The target is a PPOX class F420-dependent enzyme from Actinomycetota.

Target sequence: MAGRGGWYGGGVSETIMLPESLRTLVESGPMAHLSTVNADGSPQVSVIWIGLDGQDLVSGHQHSGVKIRNMERDPRVVLSFDAPRVPGTFLDENAVLRARAVVEPTDNAWDLLDRLAKVYIGPEATFPVERRPGFIVRYKIERIGGVGPWA

Starting binder: VRHRIGGILVVRVESDSDDDDDDENRISMAILVFPSGPRARIGVVLFDGDGDPVDTIPADLVVPNSEVEAVIDAVIAEFRRRYDR

This is the structural model for those sequences.
Amino acid sequence: MAGRGGWYGGGVSETIMLPESLRTLVESGPMAHLSTVNADGSPQVSVIWIGLDGQDLVSGHQHSGVKIRNMERDPRVVLSFDAPRVPGTFLDENAVLRARAVVEPTDNAWDLLDRLAKVYIGPEATFPVERRPGFIVRYKIERIGGVGPWA
Amino acid sequence: VRHRIGGILVVRVESDSDDDDDDENRISMAILVFPSGPRARIGVVLFDGDGDPVDTIPADLVVPNSEVEAVIDAVIAEFRRRYDR
Repeated sequence: MAGRGGWYGGGVSETIMLPESLRTLVESGPMAHLSTVNADGSPQVSVIWIGLDGQDLVSGHQHSGVKIRNMERDPRVVLSFDAPRVPGTFLDENAVLRARAVVEPTDNAWDLLDRLAKVYIGPEATFPVERRPGFIVRYKIERIGGVGPWA
Repeated sequence: VRHRIGGILVVRVESDSDDDDDDENRISMAILVFPSGPRARIGVVLFDGDGDPVDTIPADLVVPNSEVEAVIDAVIAEFRRRYDR
């Protein structure tokens, strides 16, 4: 009897509950690499500050640059970031996340960037750029990989 | 350009773009100086041409107040060496 794959669960985008270990990694302020898809299908990679909002990973942006326009056109992204090196551990750890981006224009992008400035620069920091309307990108995680307890 | 935000000194520096470059290729930097009595902590943020933060040196560098200006000058010189054209 020949099987026929006529039915798929389809591109079901289920919300993945972020493992506590991954939340801890994100809160540590890793340099995150974001891969997006250019209009011609080629990859674009950039470095971003990454944060948390509930079960979503988030980033803030003050301008509609290339990565924002890419994600508005094609929401498929990959995020990658390393864990801090811990002397004496067997393997260095990293996270590799497949996600779909949701770009939200907002007056509150600066507030996210200011919160992240305290993580990346230091607890006394303020985001050193004038407030303006911008974008928050929400990353809906579809797959968690890499090397570590989150994988 | 220098200014203060609540006691934090912020020094902004933009790269010199050559010729047919537009604003999309401009890199900029912010140096943040956090006073702490006789010493200060210094952090650095780089921004890409879209104004997004793309690199950060956390404010773990602690220097005597007498050395702050020399460190600022050294950071600016390195930035210009790497990013000015």

All structures and effects on binding described here were computed, and none was measured in a laboratory.

The first mutant carried A59Y, in a binder loop where the alanine made a backbone-to-backbone hydrogen bond with target I121. Binding was predicted to stay about the same, so the starting design remained the template, the best design so far. The tyrosine found no lasting partner, and binder F34 lost its contact with target I121, as did binder T56 its hydrogen bond to target W49. The contacts do not explain why these losses cost so little.

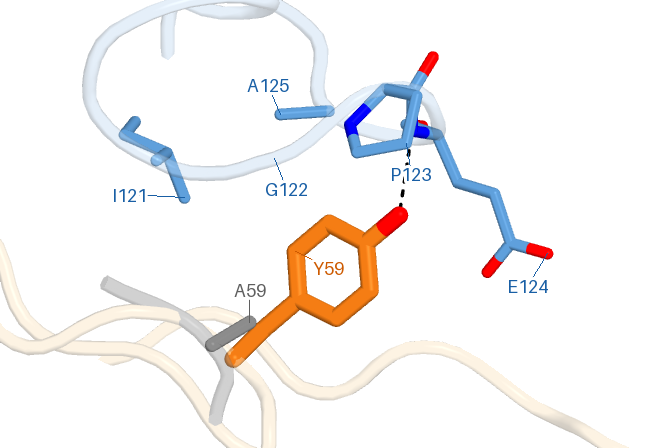
A59Y beside target I121 to A125, with the old side chain in gray, the new one in orange and target residues in blue. Throughout, dashed lines are the polar contacts of just the one model drawn; a bond that most other predictions lack is treated as absent in the text.

D50E lengthened a loop aspartate that lay against target G65 and hydrogen-bonded to the backbone of V66. No change in affinity was expected, and the template stayed. The glutamate kept those contacts, rested on V66 and formed a salt bridge with target K67. Binder D48 and D52 already paired with that lysine, so another acid may have had little to add.

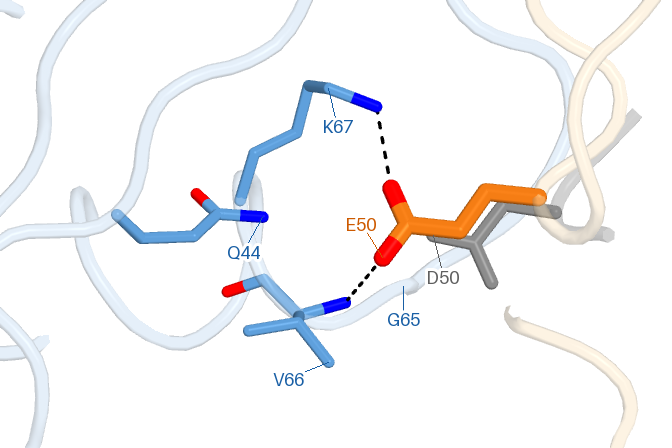
D50E with target G65, V66 and K67.

The next mutant combined A30P, F34W, V45F and D52E. On the binder's strands, A30 had touched target P128, F34 had met I121, E124 and A125, and V45 had met W49 and I121. Loop residue D52 had bonded to target H61 and K67. The set was predicted to weaken binding greatly and was dropped. The binder could no longer be placed reliably. Proline may have disrupted its strand, or larger side chains crowded the interface, but no single edit could be blamed.

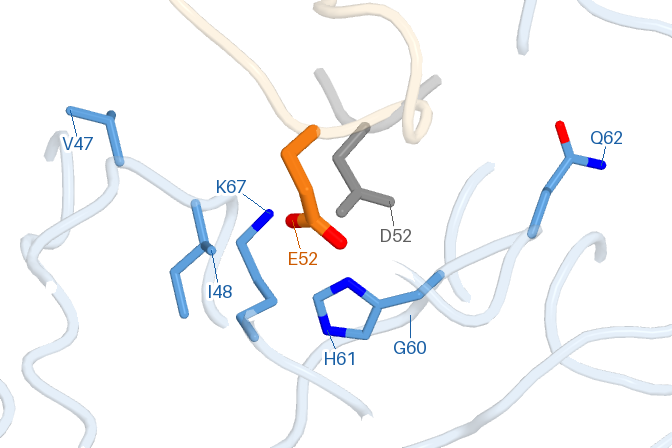
D52E near target H61 and K67, with the mutant laid onto the template's pose.

F34Y, F47Y, V54S and P58K came together. Besides the F34 contacts, these edits involved binder F47 against target F127 and V129, V54 against target V47, and P58, which grazed target Y120 and I121. This mutant was expected to bind about as well as the template and was not kept. Y47 and S54 retained their partners, Y34 held only A125, and K58 remained peripheral, while binder D50 drew closer to target V66 and K67. Gains and losses may have cancelled.

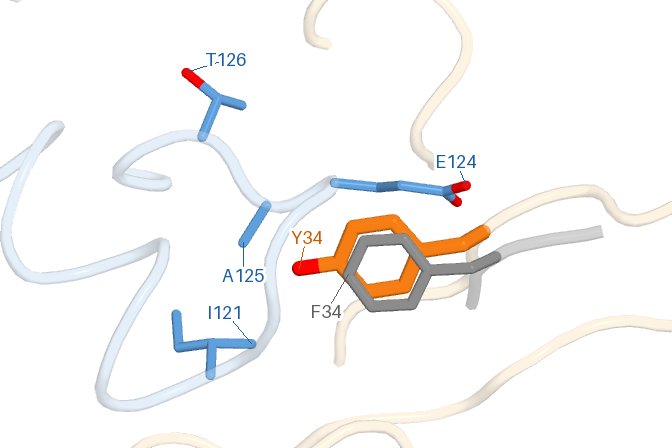
F34Y with target I121, E124, A125 and T126.

I8L altered a strand residue that only brushed target E124 and A125. Predicted affinity held steady, as did the template. The leucine settled against A125, but exchanging similar hydrophobic side chains at the edge of the interface probably buried little extra surface.

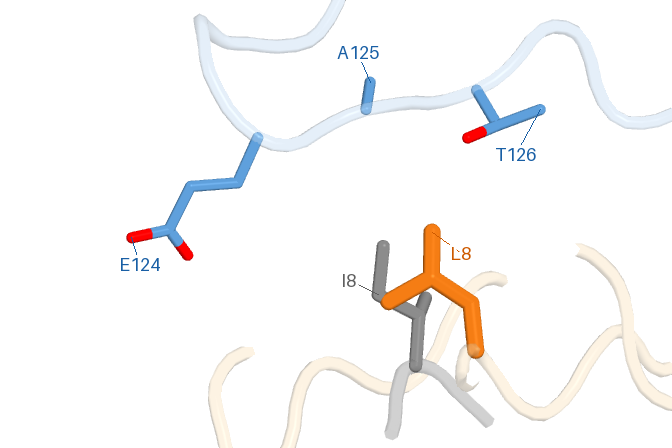
I8L beside target E124, A125 and T126.

F47W enlarged the strand phenylalanine that rested on target F127 and V129. The edit was expected to hurt badly and was discarded. No dependable model of the complex emerged, suggesting that the site lacked room for tryptophan's double ring.

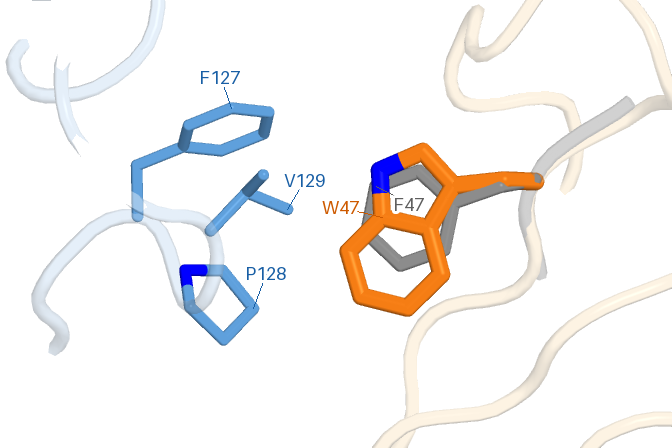
F47W with target F127, P128 and V129.

A59P returned to the loop alanine whose backbone bonded to target I121. It was predicted to strengthen binding, and this mutant became the template. Proline, which has no backbone NH to donate, traded the hydrogen bond for a nonpolar contact with I121. Binder F34 lost I121, and binder T56 lost target W49 and Y120. Tyrosine here had caused similar losses without a gain, so proline's fit against I121 or its stiffening of the loop probably made the difference.

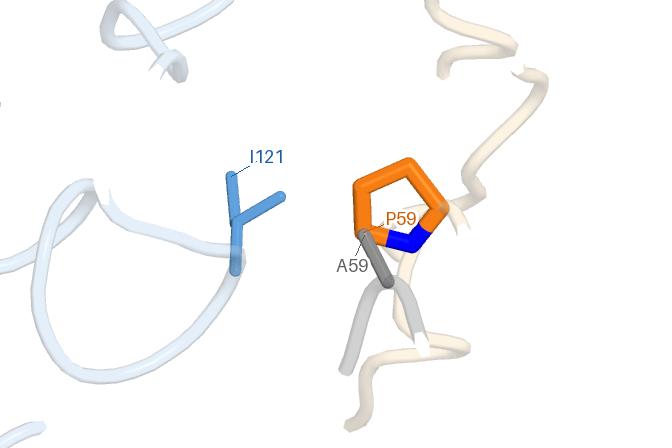
A59P next to target I121.

F47K put a positive charge where the binder's ring now touched target F127, P128 and V129. A far weaker binder was expected, and the template was retained. The model gave no trustworthy placement, plausibly because this hydrophobic patch offered nothing to compensate for burying a charge.

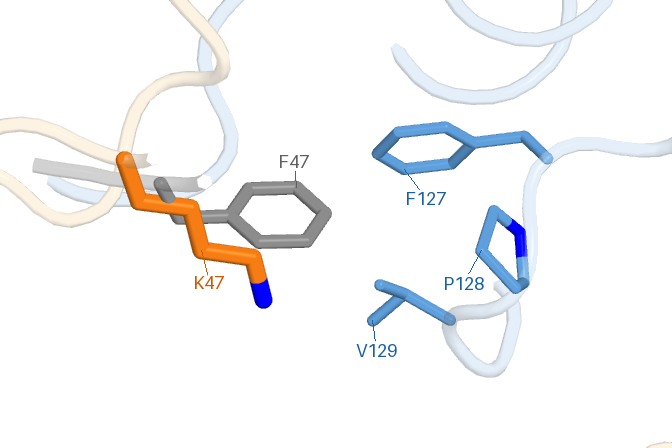
F47K with target F127, P128 and V129.

Another mutant joined A30D, D48Q, G51Y and P53M. Binder A30 had contacted target P128, and in the binder's loop D48 had paired with target K67, G51 had skimmed H63, and P53 had leaned on W49. Together the edits were expected to reduce affinity sharply, and none was kept. The binding arrangement became uncertain. An acid beside a nonpolar residue, a lost salt bridge or a reshaped loop could each have contributed.

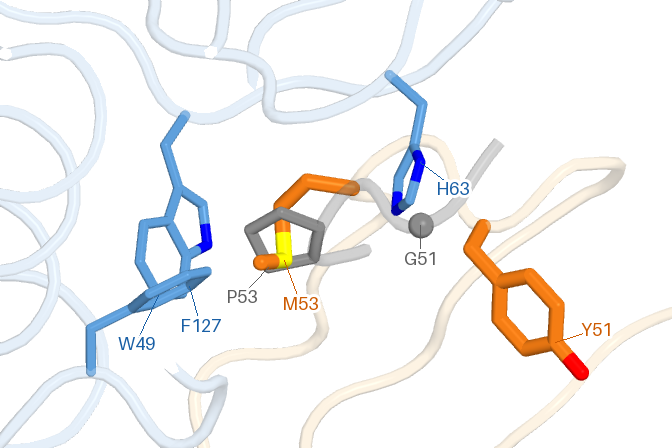
P53M and G51Y with target W49, H63 and F127.

V54A shortened a strand residue that sat against target V47. The edit was expected to help and was carried forward. The alanine hardly reached V47, but binder D50 gained contacts with target V66 and K67, including a hydrogen bond to the K67 backbone. Less bulk may have let the neighboring loop settle closer. The serine mutant had shown a similar shift without a net gain, though other edits accompanied it.

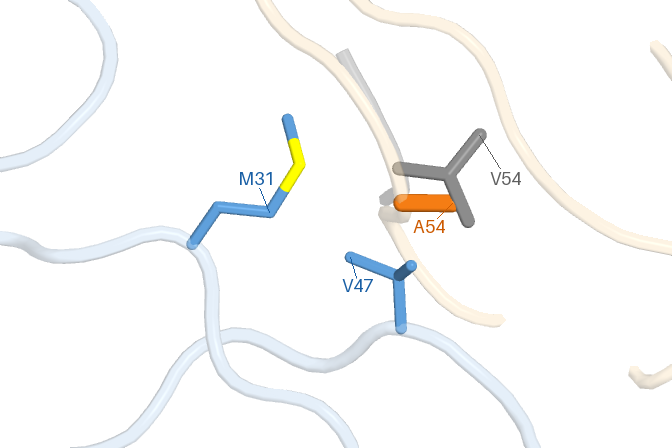
V54A near target M31 and V47.

H3Y changed a residue on the binder's first strand that lay just within reach of target P128. Affinity was expected to be enhanced, so the edit joined the template. The tyrosine hydrogen-bonded to the backbone of P128, and binder I5 gained contact with target V129. The longer side chain probably bridged a gap that histidine could not.

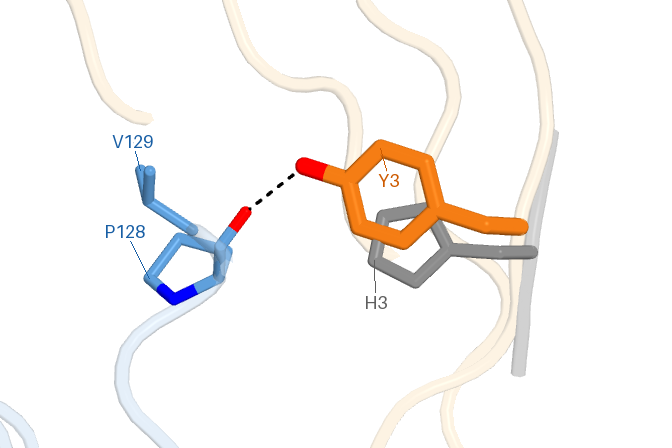
H3Y with target P128 and V129.

G6D added a side chain to a loop position that had only fleeting contact with target T126. Predicted binding was essentially unchanged, and the template stood. The aspartate touched T126 and hydrogen-bonded to it, but such a bond may bring little when it merely replaces bonds to water.

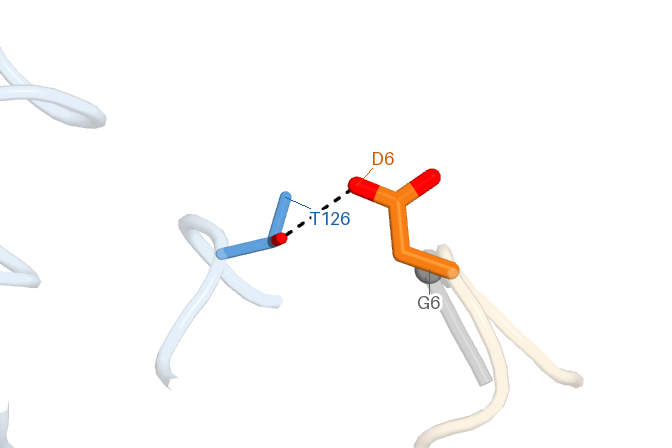
G6D beside target T126.

F47M swapped the ring lying on target F127 and V129 for a flexible hydrophobic chain. This was predicted to weaken binding, and the phenylalanine stayed. Methionine reached F127 but not V129, and binder D50 lost some contact with target K67. A flat ring seemed to cover the patch better.

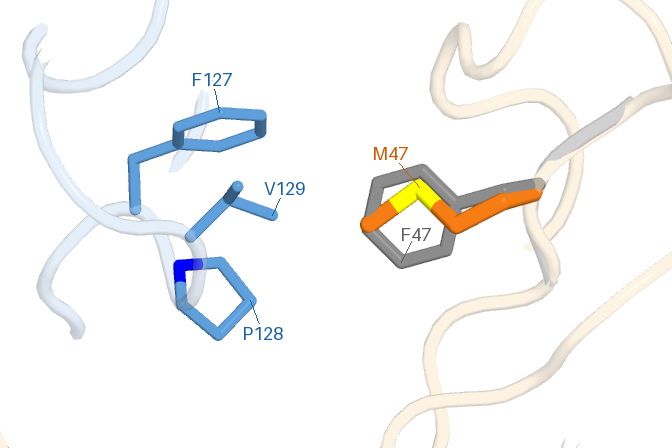
F47M with target F127, P128 and V129.

G51N replaced the loop glycine at the fringe of target H63. The edit was expected neither to help nor to hurt and was left out. The asparagine rested against H63 without hydrogen-bonding to it, which was apparently too little to matter.

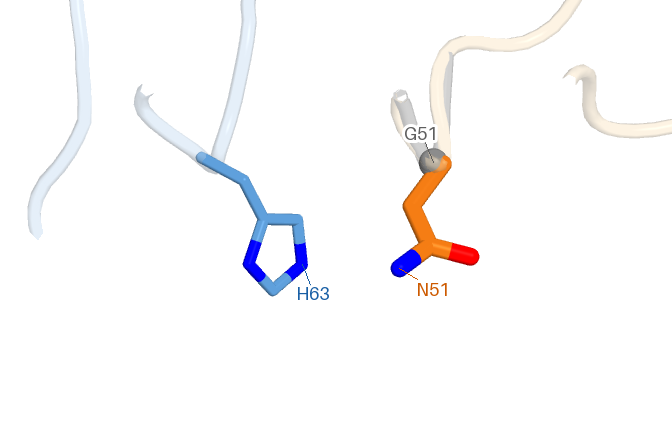
G51N next to target H63.

G6D, R12M, D18A and A54G were then applied together. Binder G6 had grazed target T126, R12 had brushed P128 and V129, A54 had skimmed V47, and D18 had no stable partner. The mutant was expected to be a stronger binder and became the template. D6 again bonded to T126, M12 stayed marginal, and A18 remained out of contact. The G54 backbone hydrogen-bonded to target W49, which also regained binder V45 and T56. Binder F34 returned to target I121, although D50 loosened against K67. Since G6D alone had been neutral, a closer approach at position 54 was a plausible cause, but that edit was not tested separately.

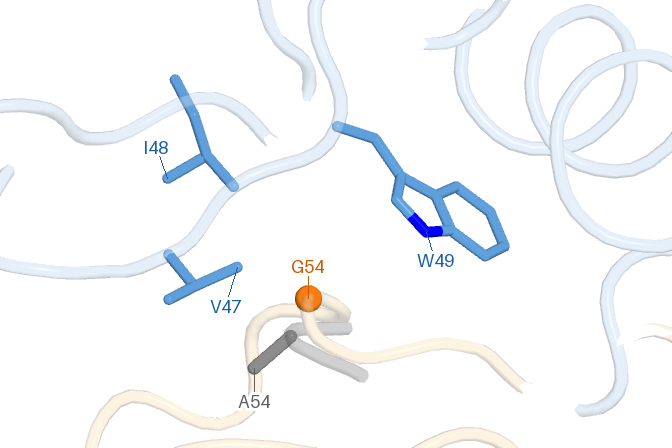
A54G with target V47, I48 and W49.

P58K altered a loop proline that lightly touched target Y120 and I121. Predicted affinity stayed level, and the edit was not adopted. The lysine hydrogen-bonded to the backbone of target V119 and Y120, while binder D6 lost its close fit against T126. That loss, or the added flexibility, may have offset the new bonds.

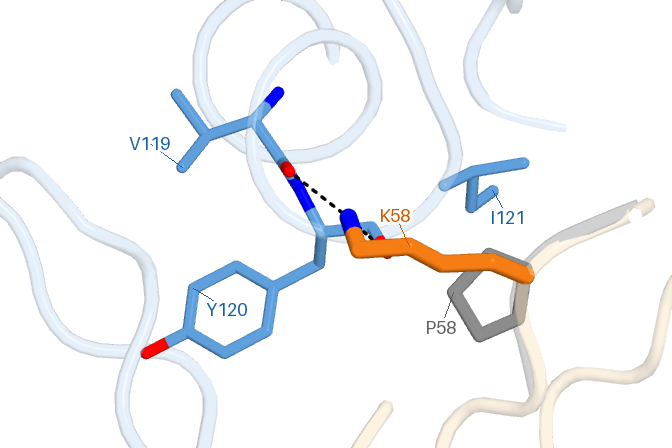
P58K with target V119, Y120 and I121.

The best design carried H3Y, G6D, R12M, D18A, V54G and A59P. It was predicted to bind far more strongly than the starting design, with a confidently modelled interface.

Final binder: VRYRIDGILVVMVESDSADDDDDENRISMAILVFPSGPRARIGVVLFDGDGDPGDTIPPDLVVPNSEVEAVIDAVIAEFRRRYDR

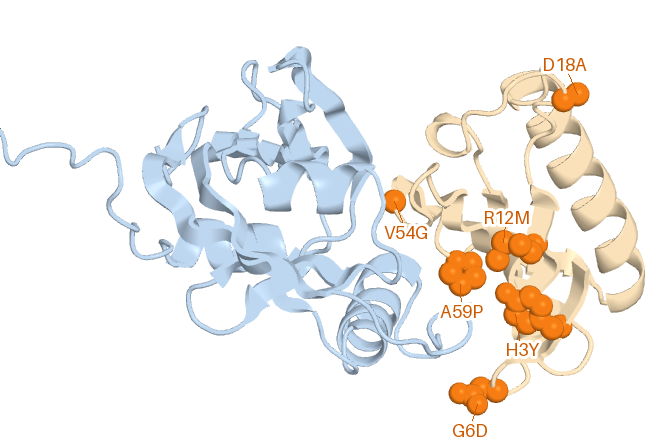
The final complex, with the target in pale blue, the binder in pale orange and side chains that differ from the start as orange spheres.

The predictions favored a hydrophobic strand face, with binder I5, L32, F34, V45 and F47 covering target W49, I121 and the stretch from A125 to V129. Position 47 was best left as phenylalanine: tyrosine appeared tolerable alongside other edits, methionine was worse, and tryptophan and lysine were far worse. Beside this core, binder D48, D50 and D52 supplied acids for target K67, while P53 and T56 met W49.

The modelled gains came with tyrosine at binder position 3, reaching the target's P128 backbone, proline at 59 against I121, and a small residue at 54 near V47 and W49. Extra peripheral contacts from positions 6, 8, 51 or 58 brought no predicted gain alone. The changes to avoid were bulk or charge at 47, and combinations that altered the core strands and the acidic loop at once.